The target is a DUF4176 domain-containing protein from Bacillota: MAKQLLPNGSVVTLKGATKKLMTIGIEVEMEGDEKTYDYIAIPYPEGYIDSETMFLFMQEDIENVSFVGFVDAEMQVFRTALEETDENDAEKESDS

The starting design was an 87-residue minibinder: MSLGERVAAMLEAQGYNVLFQEFEDEDEEYLALVINLPGYVGFFVMEHEEVRRIMREAGGSPREFVRRLLRFLAEHDEKFARALRRR

Structure prediction before any mutation:
């Protein structure tokens, strides 16, 4: 939290690119990578193609949001749980 | 016009690029707001009553409402605040 992460299903473009992506996960850790990424996304409109056609990025990498994903109370409960995890994991916040 | 539509219209009139959704949980209504700033995207979920309170404090002025809203949001997200100052 603090990062105010977009809900899954949001459609974005990244800095330096024009291809739209659709977010499908937030706060993603990759095995063997110490960094936690804010998002994992798939190409829009194609959708899931394969595991090698997925994009990992940070909130700061986003140029524009074309569509905000579905938001409801269930999503907010999930975000609250992520905030608690982030508060217990100081490694990411030491860089801000 | 819904509350979210009014908020978005006032922000857009001041040159901000925004998206929103509204939802409810039990008896509470919420506004989810995305503000696309150069260099940073802010995402916020507010109770309708928080938004209406800011509207009342702005005394019916859309420009004053936007100023107060952005100040409120900037207090909750330092990266948003920095991006707002660069704009």
């Amino acid at each position: 939290m603090a990062k105010q992460l977009l809900p899954n299903g949001s459609v974005v473009t990244l800095k330096g690119a024009t291809k739209k992506l659709m977010t499908i996960g937030i706060e993603v850790e990759m095995e063997g990578d110490e960094k936690t990424y804010d998002y994992i996304a798939i190409p829009y409109p194609e959708g899931y193609i394969d595991s090698e056609t997925m994009f990992l990025f940070m909130q700061e990498d986003i140029e524009n949001v074309s569509f905000v994903g579905f938001v409801d109370a269930e999503m907010q409960v999930f975000r609250t749980a992520l905030e608690e995890t982030d508060e217990n994991d100081a490694e990411k916040e030491s860089d801000s | 016009m819904s509350l979210g539509e009014r908020v978005a219209a006032m922000l857009e009139a001041q040159g901000y690029n925004v998206l929103f959704q509204e939802f409810e949980d039990e008896d509470e209504e919420y506004l989810a707001l995305v503000i696309n700033l150069p260099g940073y995207v802010g995402f916020f979920v507010m109770e309708h009553e928080e938004v209406r309170r800011i509207m009342r404090e702005a005394g019916g002025s859309p420009r004053e409402f936007v100023r107060r809203l952005l100040r409120f949001l900037a207090e909750h997200d330092e990266k948003f605040a920095r991006a707002l100052r660069r704009r």

The binder began with its three-stranded sheet laid against the target. At the center of the site, binder L19, V34 and V41 met a hydrophobic stretch formed by target I62, V65, F67 and V68. Binder F23 lay against target V71 and D72, while binder F43 covered Q4 through P7 near the target's N-terminus. Polar contacts included hydrogen bonds from binder Q21 to the target backbone and a salt bridge from binder K79 to target E60.

All structures and binding effects here were computed, and none was observed experimentally.

## Variant 1: N36M

Binder N36, on the second strand, touched target N64 and hydrogen-bonded to the backbone of V65. For the N36M variant, we'd expect stronger binding than the starting design's.

Methionine gave up the hydrogen bond but rested against both N64 and V65. A flexible, nonpolar side chain may suit this edge of the hydrophobic stretch better than an amide. This became the running best.

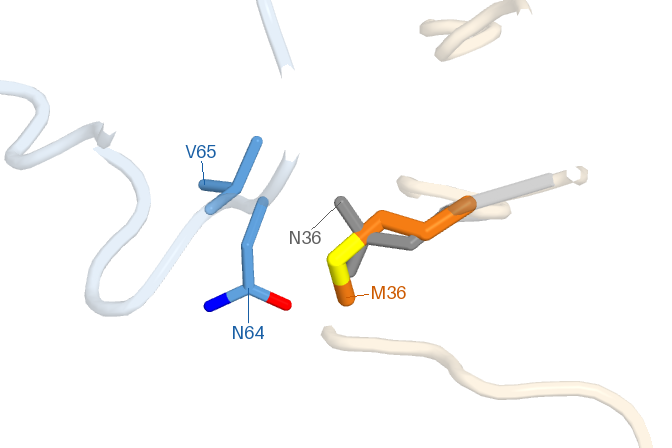
N36M beside target N64 and V65, with the old side chain in gray, the new one in orange and target residues in blue. These views use one predicted model apiece and draw its polar contacts as dashes; some don't hold up in repeat predictions, and the text doesn't count them.

## Variant 2: A32Y/G39E

Binder A32 touched target V71, and the backbone of binder G39 hydrogen-bonded to target K15. With A32Y/G39E introduced, predicted affinity fell sharply.

Y32 reached target P7, V71 and M75 and hydrogen-bonded to Q76, while E39 kept the K15 bond. However, binder Y40 and V41 lost hold of target Q59, and V41 also left V65. The bulky tyrosine may have levered the sheet away, though losing a flexible loop glycine could also have hurt.

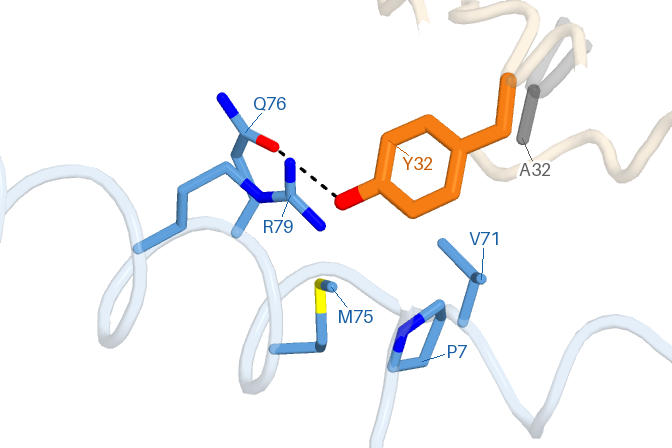
A32Y with target P7, V71, M75, Q76 and R79.

## Variant 3: F43Y/F44Y/L73I

Binder F43 contacted target Q4 through P7 and R79. Its neighbor F44 only grazed target M1 and Q4, and L73, in the binder's third helix, had no lasting contact. So, F43Y/F44Y/L73I versus the running best: the variant was predicted to bind tighter.

Y43 and nearby V45 formed backbone-to-backbone hydrogen bonds with target Q4 and A2, respectively. Y44 lay against target M1 and K3, I73 met M1, and binder Y40 gained a hydrogen bond to K3. Securing the target's N-terminus along the third strand apparently outweighed contacts lost at target V65 and V71. No single swap can take the credit, and all three were carried forward.

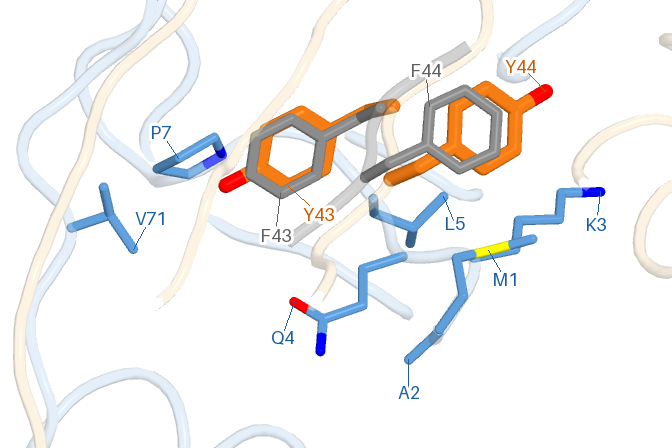
F43Y and F44Y with target M1 through L5, P7 and V71.

## Variant 4: G39D/Y44F

Binder G39 bonded through its backbone to target K15, and Y44 rested on target M1 and K3. The binder was given G39D/Y44F, and the computed outcome was a steep decline in binding.

D39 preserved the K15 bond, but F44 had no stable contact, and the hydrogen bonds from binder Y40 and Y43 to target K3 and Q4 disappeared. The Y44 hydroxyl may help organize the N-terminus, although its effect can't be separated from that of G39D.

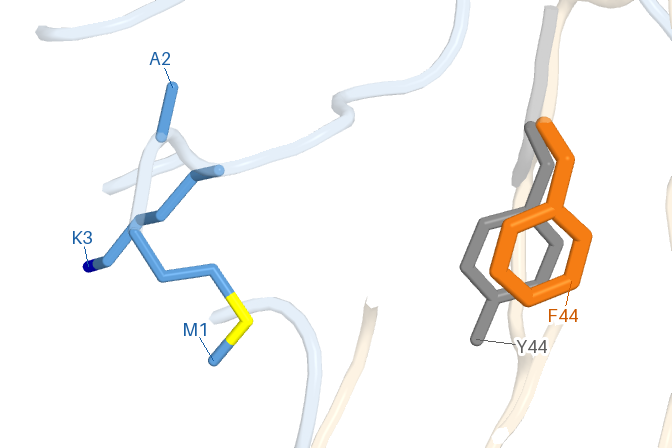
Y44F with target M1, A2 and K3.

## Variant 5: E28R/Y43F/I73L

Binder E28 sat in a loop off the interface, Y43 paired with the target's Q4 backbone and covered Q4 through P7, and I73 touched target M1. For E28R/Y43F/I73L, we'd expect weaker binding than the running best's.

F43 stayed on its patch without the backbone bond, and neither R28 nor L73 engaged the target. Target K3 lost its links to binder Y40 and D77. Contacts with target V65 and V71 returned, which again suggests that the N-terminal grip was worth more.

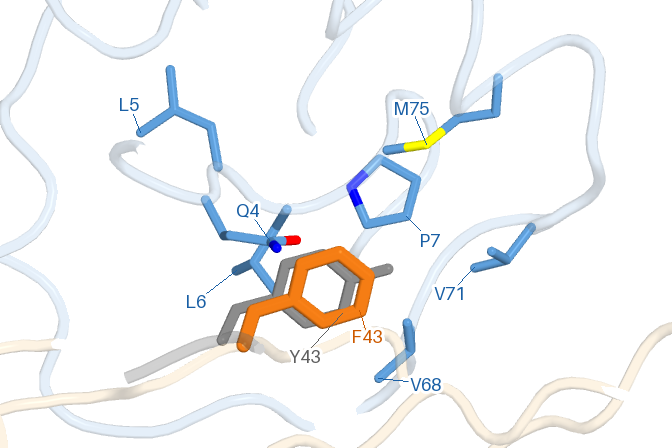
Y43F with target Q4 through P7, V68, V71 and M75.

## Variant 6: F23I/Y43R

Binder F23 spread across target V71, D72, A73 and Q76, while Y43 held target Q4 through P7. With F23I/Y43R in place, modelled affinity dropped a long way.

The variant could not be placed reliably on the target, so its contacts are unknown. Removing two aromatic rings at once, and putting a charge next to target L5, L6 and P7, plausibly undermined both patches.

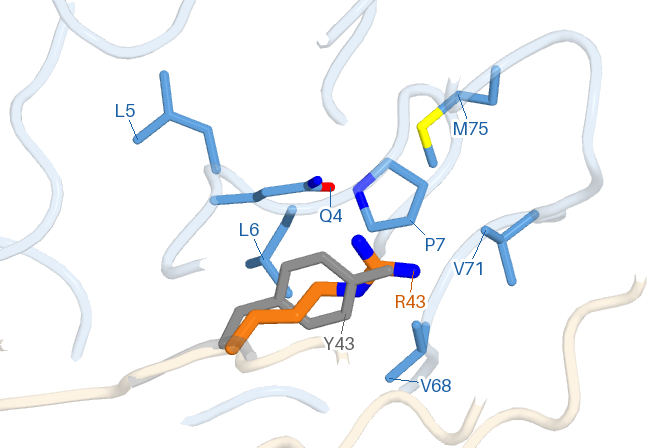
Y43R laid onto the earlier design's pose, with target Q4 through P7, V68, V71 and M75.

## Variant 7: Q21F/M36P

Binder Q21 hydrogen-bonded to the target's V68 backbone and touched V71, and M36 lay against target N64 and V65. Set against the running best, Q21F/M36P was predicted to bind far more weakly.

No trustworthy arrangement of the complex emerged. Either swap could be responsible: a phenylalanine side chain can't replace glutamine's hydrogen bond, and proline, lacking a backbone NH, tends to disrupt strands.

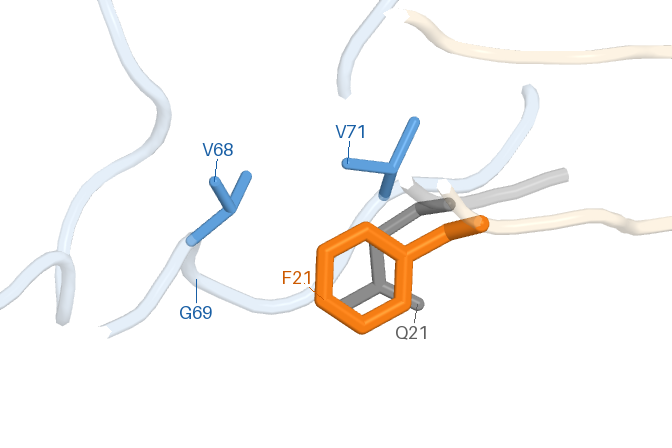
Q21F with target V68, G69 and V71.

## Variant 8: F23L

The ring of binder F23, on the first strand, spanned target V71, D72, A73 and Q76. F23L was made alone, and the predicted result was a large decline in binding.

Leucine reached only V71, and binder V45 lost target Q76, though Y43 picked up target V68. Being hydrophobic was apparently not enough here, probably because it takes a broad, flat ring to cover this surface.

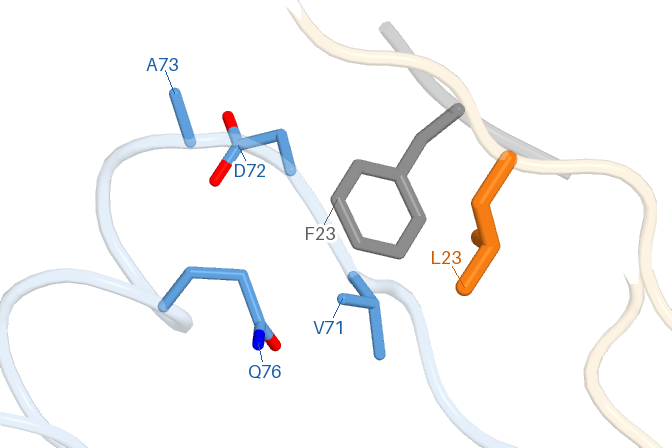
F23L with target V71, D72, A73 and Q76.

## Variant 9: I35V/I54V

Neither I35, on the binder's second strand, nor I54, in its second helix, was in regular contact with the target. For I35V/I54V, we'd expect binding to be stronger than the running best's.

The valines also stayed off the target, so the contacts don't explain the gain. Trimming a methyl group from each may have let the binder's own fold settle differently. Both swaps joined the running best.

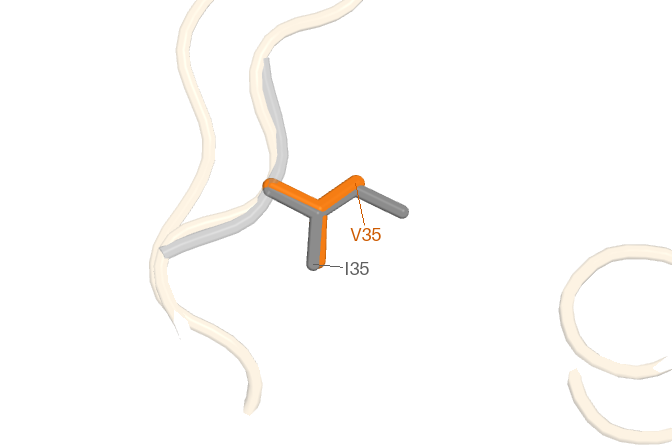
I35V, with no target residue close enough to draw.

## Variant 10: F23R/V45F

Binder F23 covered target V71 through A73 and Q76, while V45 paired with the target's A2 backbone and touched Q4 and Q76. With F23R/V45F introduced, computed affinity fell steeply.

F45 kept valine's contacts, but R23 held only target D72, and binder L19 and Q21 lost packing against target F67 and V68. Given the F23L result, the missing ring at 23 is the likelier cause, though extra bulk at 45 may have contributed.

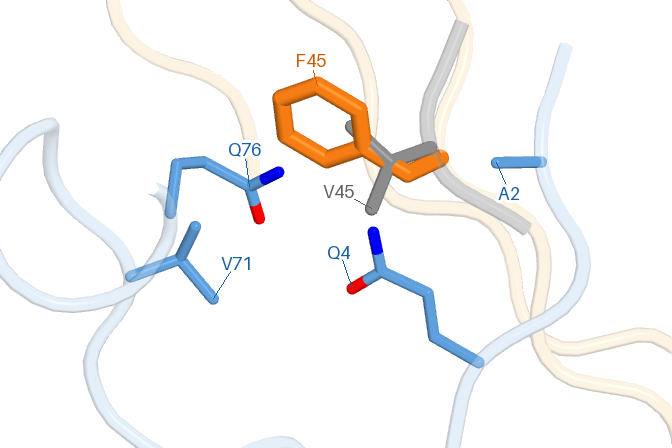
V45F with target A2, Q4, V71 and Q76.

## Variant 11: F23L/H76I

Binder H76, in the third helix, touched target M1, and F23 occupied the patch around target V71. So, F23L/H76I versus the running best: the variant was expected to bind more weakly.

L23 again reached only V71, while I76 met target M1, A2 and K3, and binder Y40 gained target Q59 and E60. The drop was milder than for F23L alone, hinting that I76 compensated in part, but the running best had changed in between.

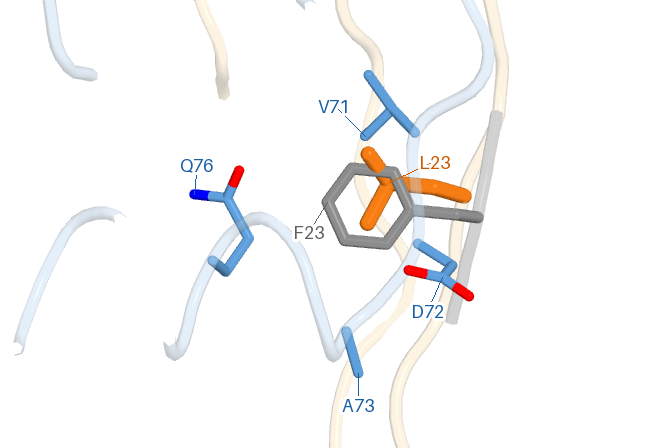
F23L beside target V71, D72, A73 and Q76.

## Variant 12: F20L/F23Y/G39D

Binder F20 just brushed target V68, F23 lay over target V71 through A73 and Q76, and G39 bonded to target K15. The binder received F20L/F23Y/G39D, and the modelled outcome was a decline in binding.

L20 made no lasting contact, and D39 kept the backbone bond. Y23 retained V71 and D72 and hydrogen-bonded to Q76, but it lost A73, and binder V45 lost Q76. The added hydroxyl may have disturbed a close fit, although either companion swap could share the blame.

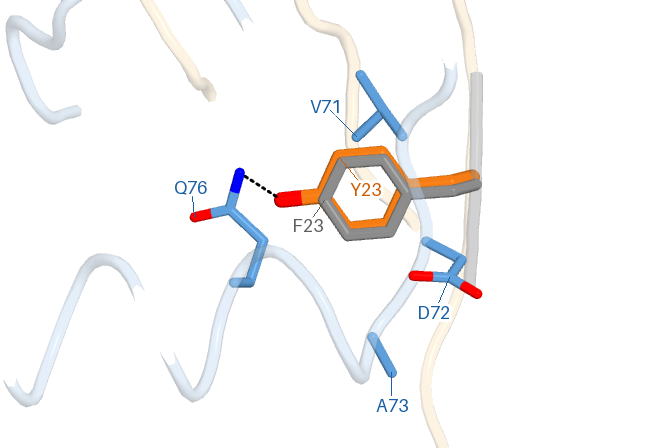
F23Y with target V71, D72, A73 and Q76.

## Variant 13: E12R

E12, in the binder's first helix, had no persistent partner on the target. For E12R, we'd expect binding on par with the running best's.

Arginine found no partner either, so the charge reversal was probably too far from the interface to matter. The swap was not kept.

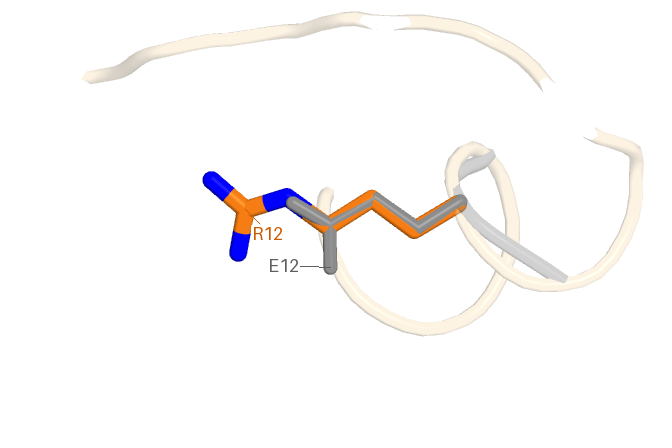
E12R, with no target residue near enough to show.

## Variant 14: V41L/Y43F/K79R

Binder V41 touched target I62 and bonded through its backbone to Q59. Y43 held target Q4 through P7 and V68, and binder K79 formed the salt bridge with target E60. With V41L/Y43F/K79R introduced, predicted affinity fell heavily.

L41 kept the Q59 bond but traded I62 for target L6 and V65, and F43 again lacked the backbone bond to Q4. The binder's new R79 preserved the salt bridge but sat close to target K3. Crowding, lost backbone pairing and repulsion between positive charges could each have played a part.

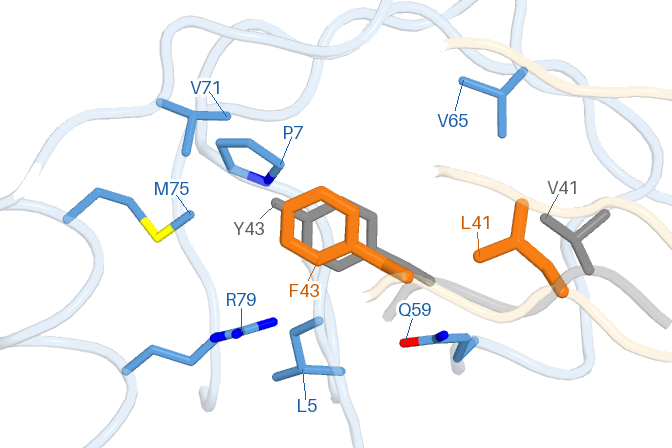
Y43F and V41L with target L5, P7, Q59, V65, V71, M75 and R79.

## Variant 15: V34I/Y40F

Binder V34 sat against target V65 and V68, and Y40 hydrogen-bonded to target K3. Compared with the running best, V34I/Y40F was computed to bind much more weakly.

I34 kept the same partners, but F40, with no hydroxyl, let go of the target. Binder L19 and K79 also lost packing against target F67 and E60. The missing K3 bond is a plausible cause, though a larger residue at 34 might also have nudged the sheet.

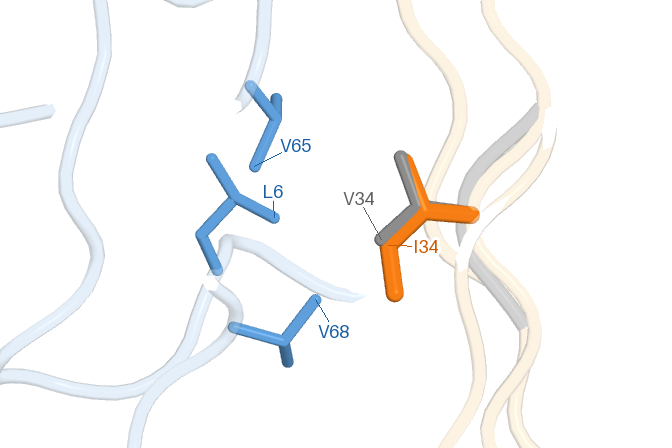
V34I with target L6, V65 and V68.

## Variant 16: G42K/Y43T

Binder G42 made only glancing contact with target Q59, while Y43 covered target Q4 through P7 and V68. G42K/Y43T went into the binder, and the predicted outcome was a severe decline in binding.

The complex was too uncertain for contacts to be read. Lysine may not fit where glycine sat, and threonine is probably too small to stand in for the ring.

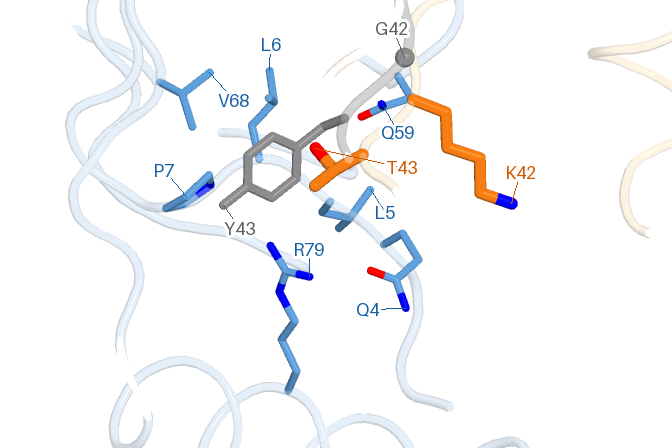
Y43T and G42K with target Q4 through P7, Q59, V68 and R79.

## Variant 17: Y43M/Y44F

Binder Y43 lay along target Q4 through P7 and V68, and Y44 rested on target M1 and K3. For Y43M/Y44F, we'd expect far weaker binding than the running best's.

M43 kept the Q4 backbone bond and the P7 contact, but shifted from target L5, L6 and V68 toward V71 and R79. F44 left M1 and K3 for Q4. Backbone pairing alone therefore seems insufficient without suitable side chains around it.

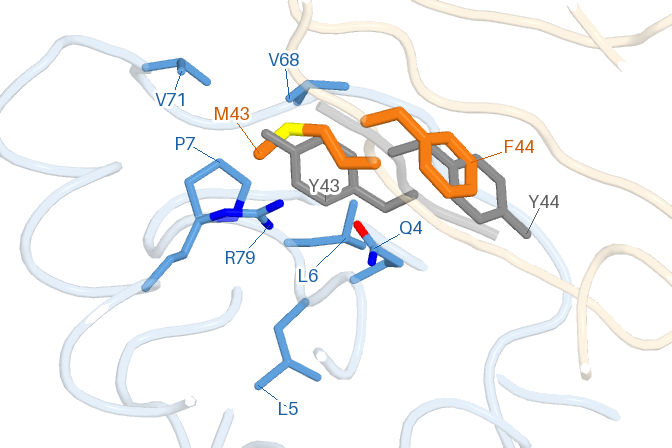
Y43M and Y44F with target Q4 through P7, V68, V71 and R79.

## What this target wants

The best design overall was variant 9, carrying I35V/N36M/F43Y/F44Y/I54V/L73I: MSLGERVAAMLEAQGYNVLFQEFEDEDEEYLALVVMLPGYVGYYVMEHEEVRRVMREAGGSPREFVRRLLRFIAEHDEKFARALRRR

It was predicted to bind far better than the starting design, and its interface was modelled with confidence.

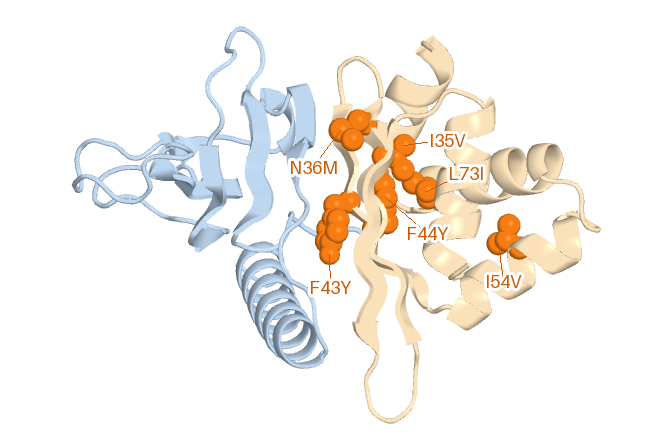
The final complex, with the target in pale blue, the binder in pale orange and side chains that differ from the start as orange spheres.

The predictions favor a sheet that covers the target's hydrophobic stretch from I62 to V68 with nonpolar side chains, here binder L19, V34, M36 and V41. Beside that, they favor phenylalanine at binder position 23, spanning target V71 through A73 and Q76. The preferred polar links run from binder Q21 to the target's V68 backbone, from the G39 and V41 backbones to target K15 and Q59, and from binder K79 to target E60.

They also favor holding the target's N-terminus. Binder Y43 and V45 paired with its backbone, Y40, Y44 and D77 engaged target K3, and Y44, M46, E50, F72, I73 and H76 surrounded target M1. Tyrosine looks preferable at binder positions 40, 43 and 44, though none was tested alone.

The clearest thing to avoid is losing the ring at binder position 23. On the less certain evidence of combined swaps, the predictions also disfavor bulk at 32 or 42, an acidic residue in place of G39, proline at 36, and loss of the hydrogen-bonding side chain at 21.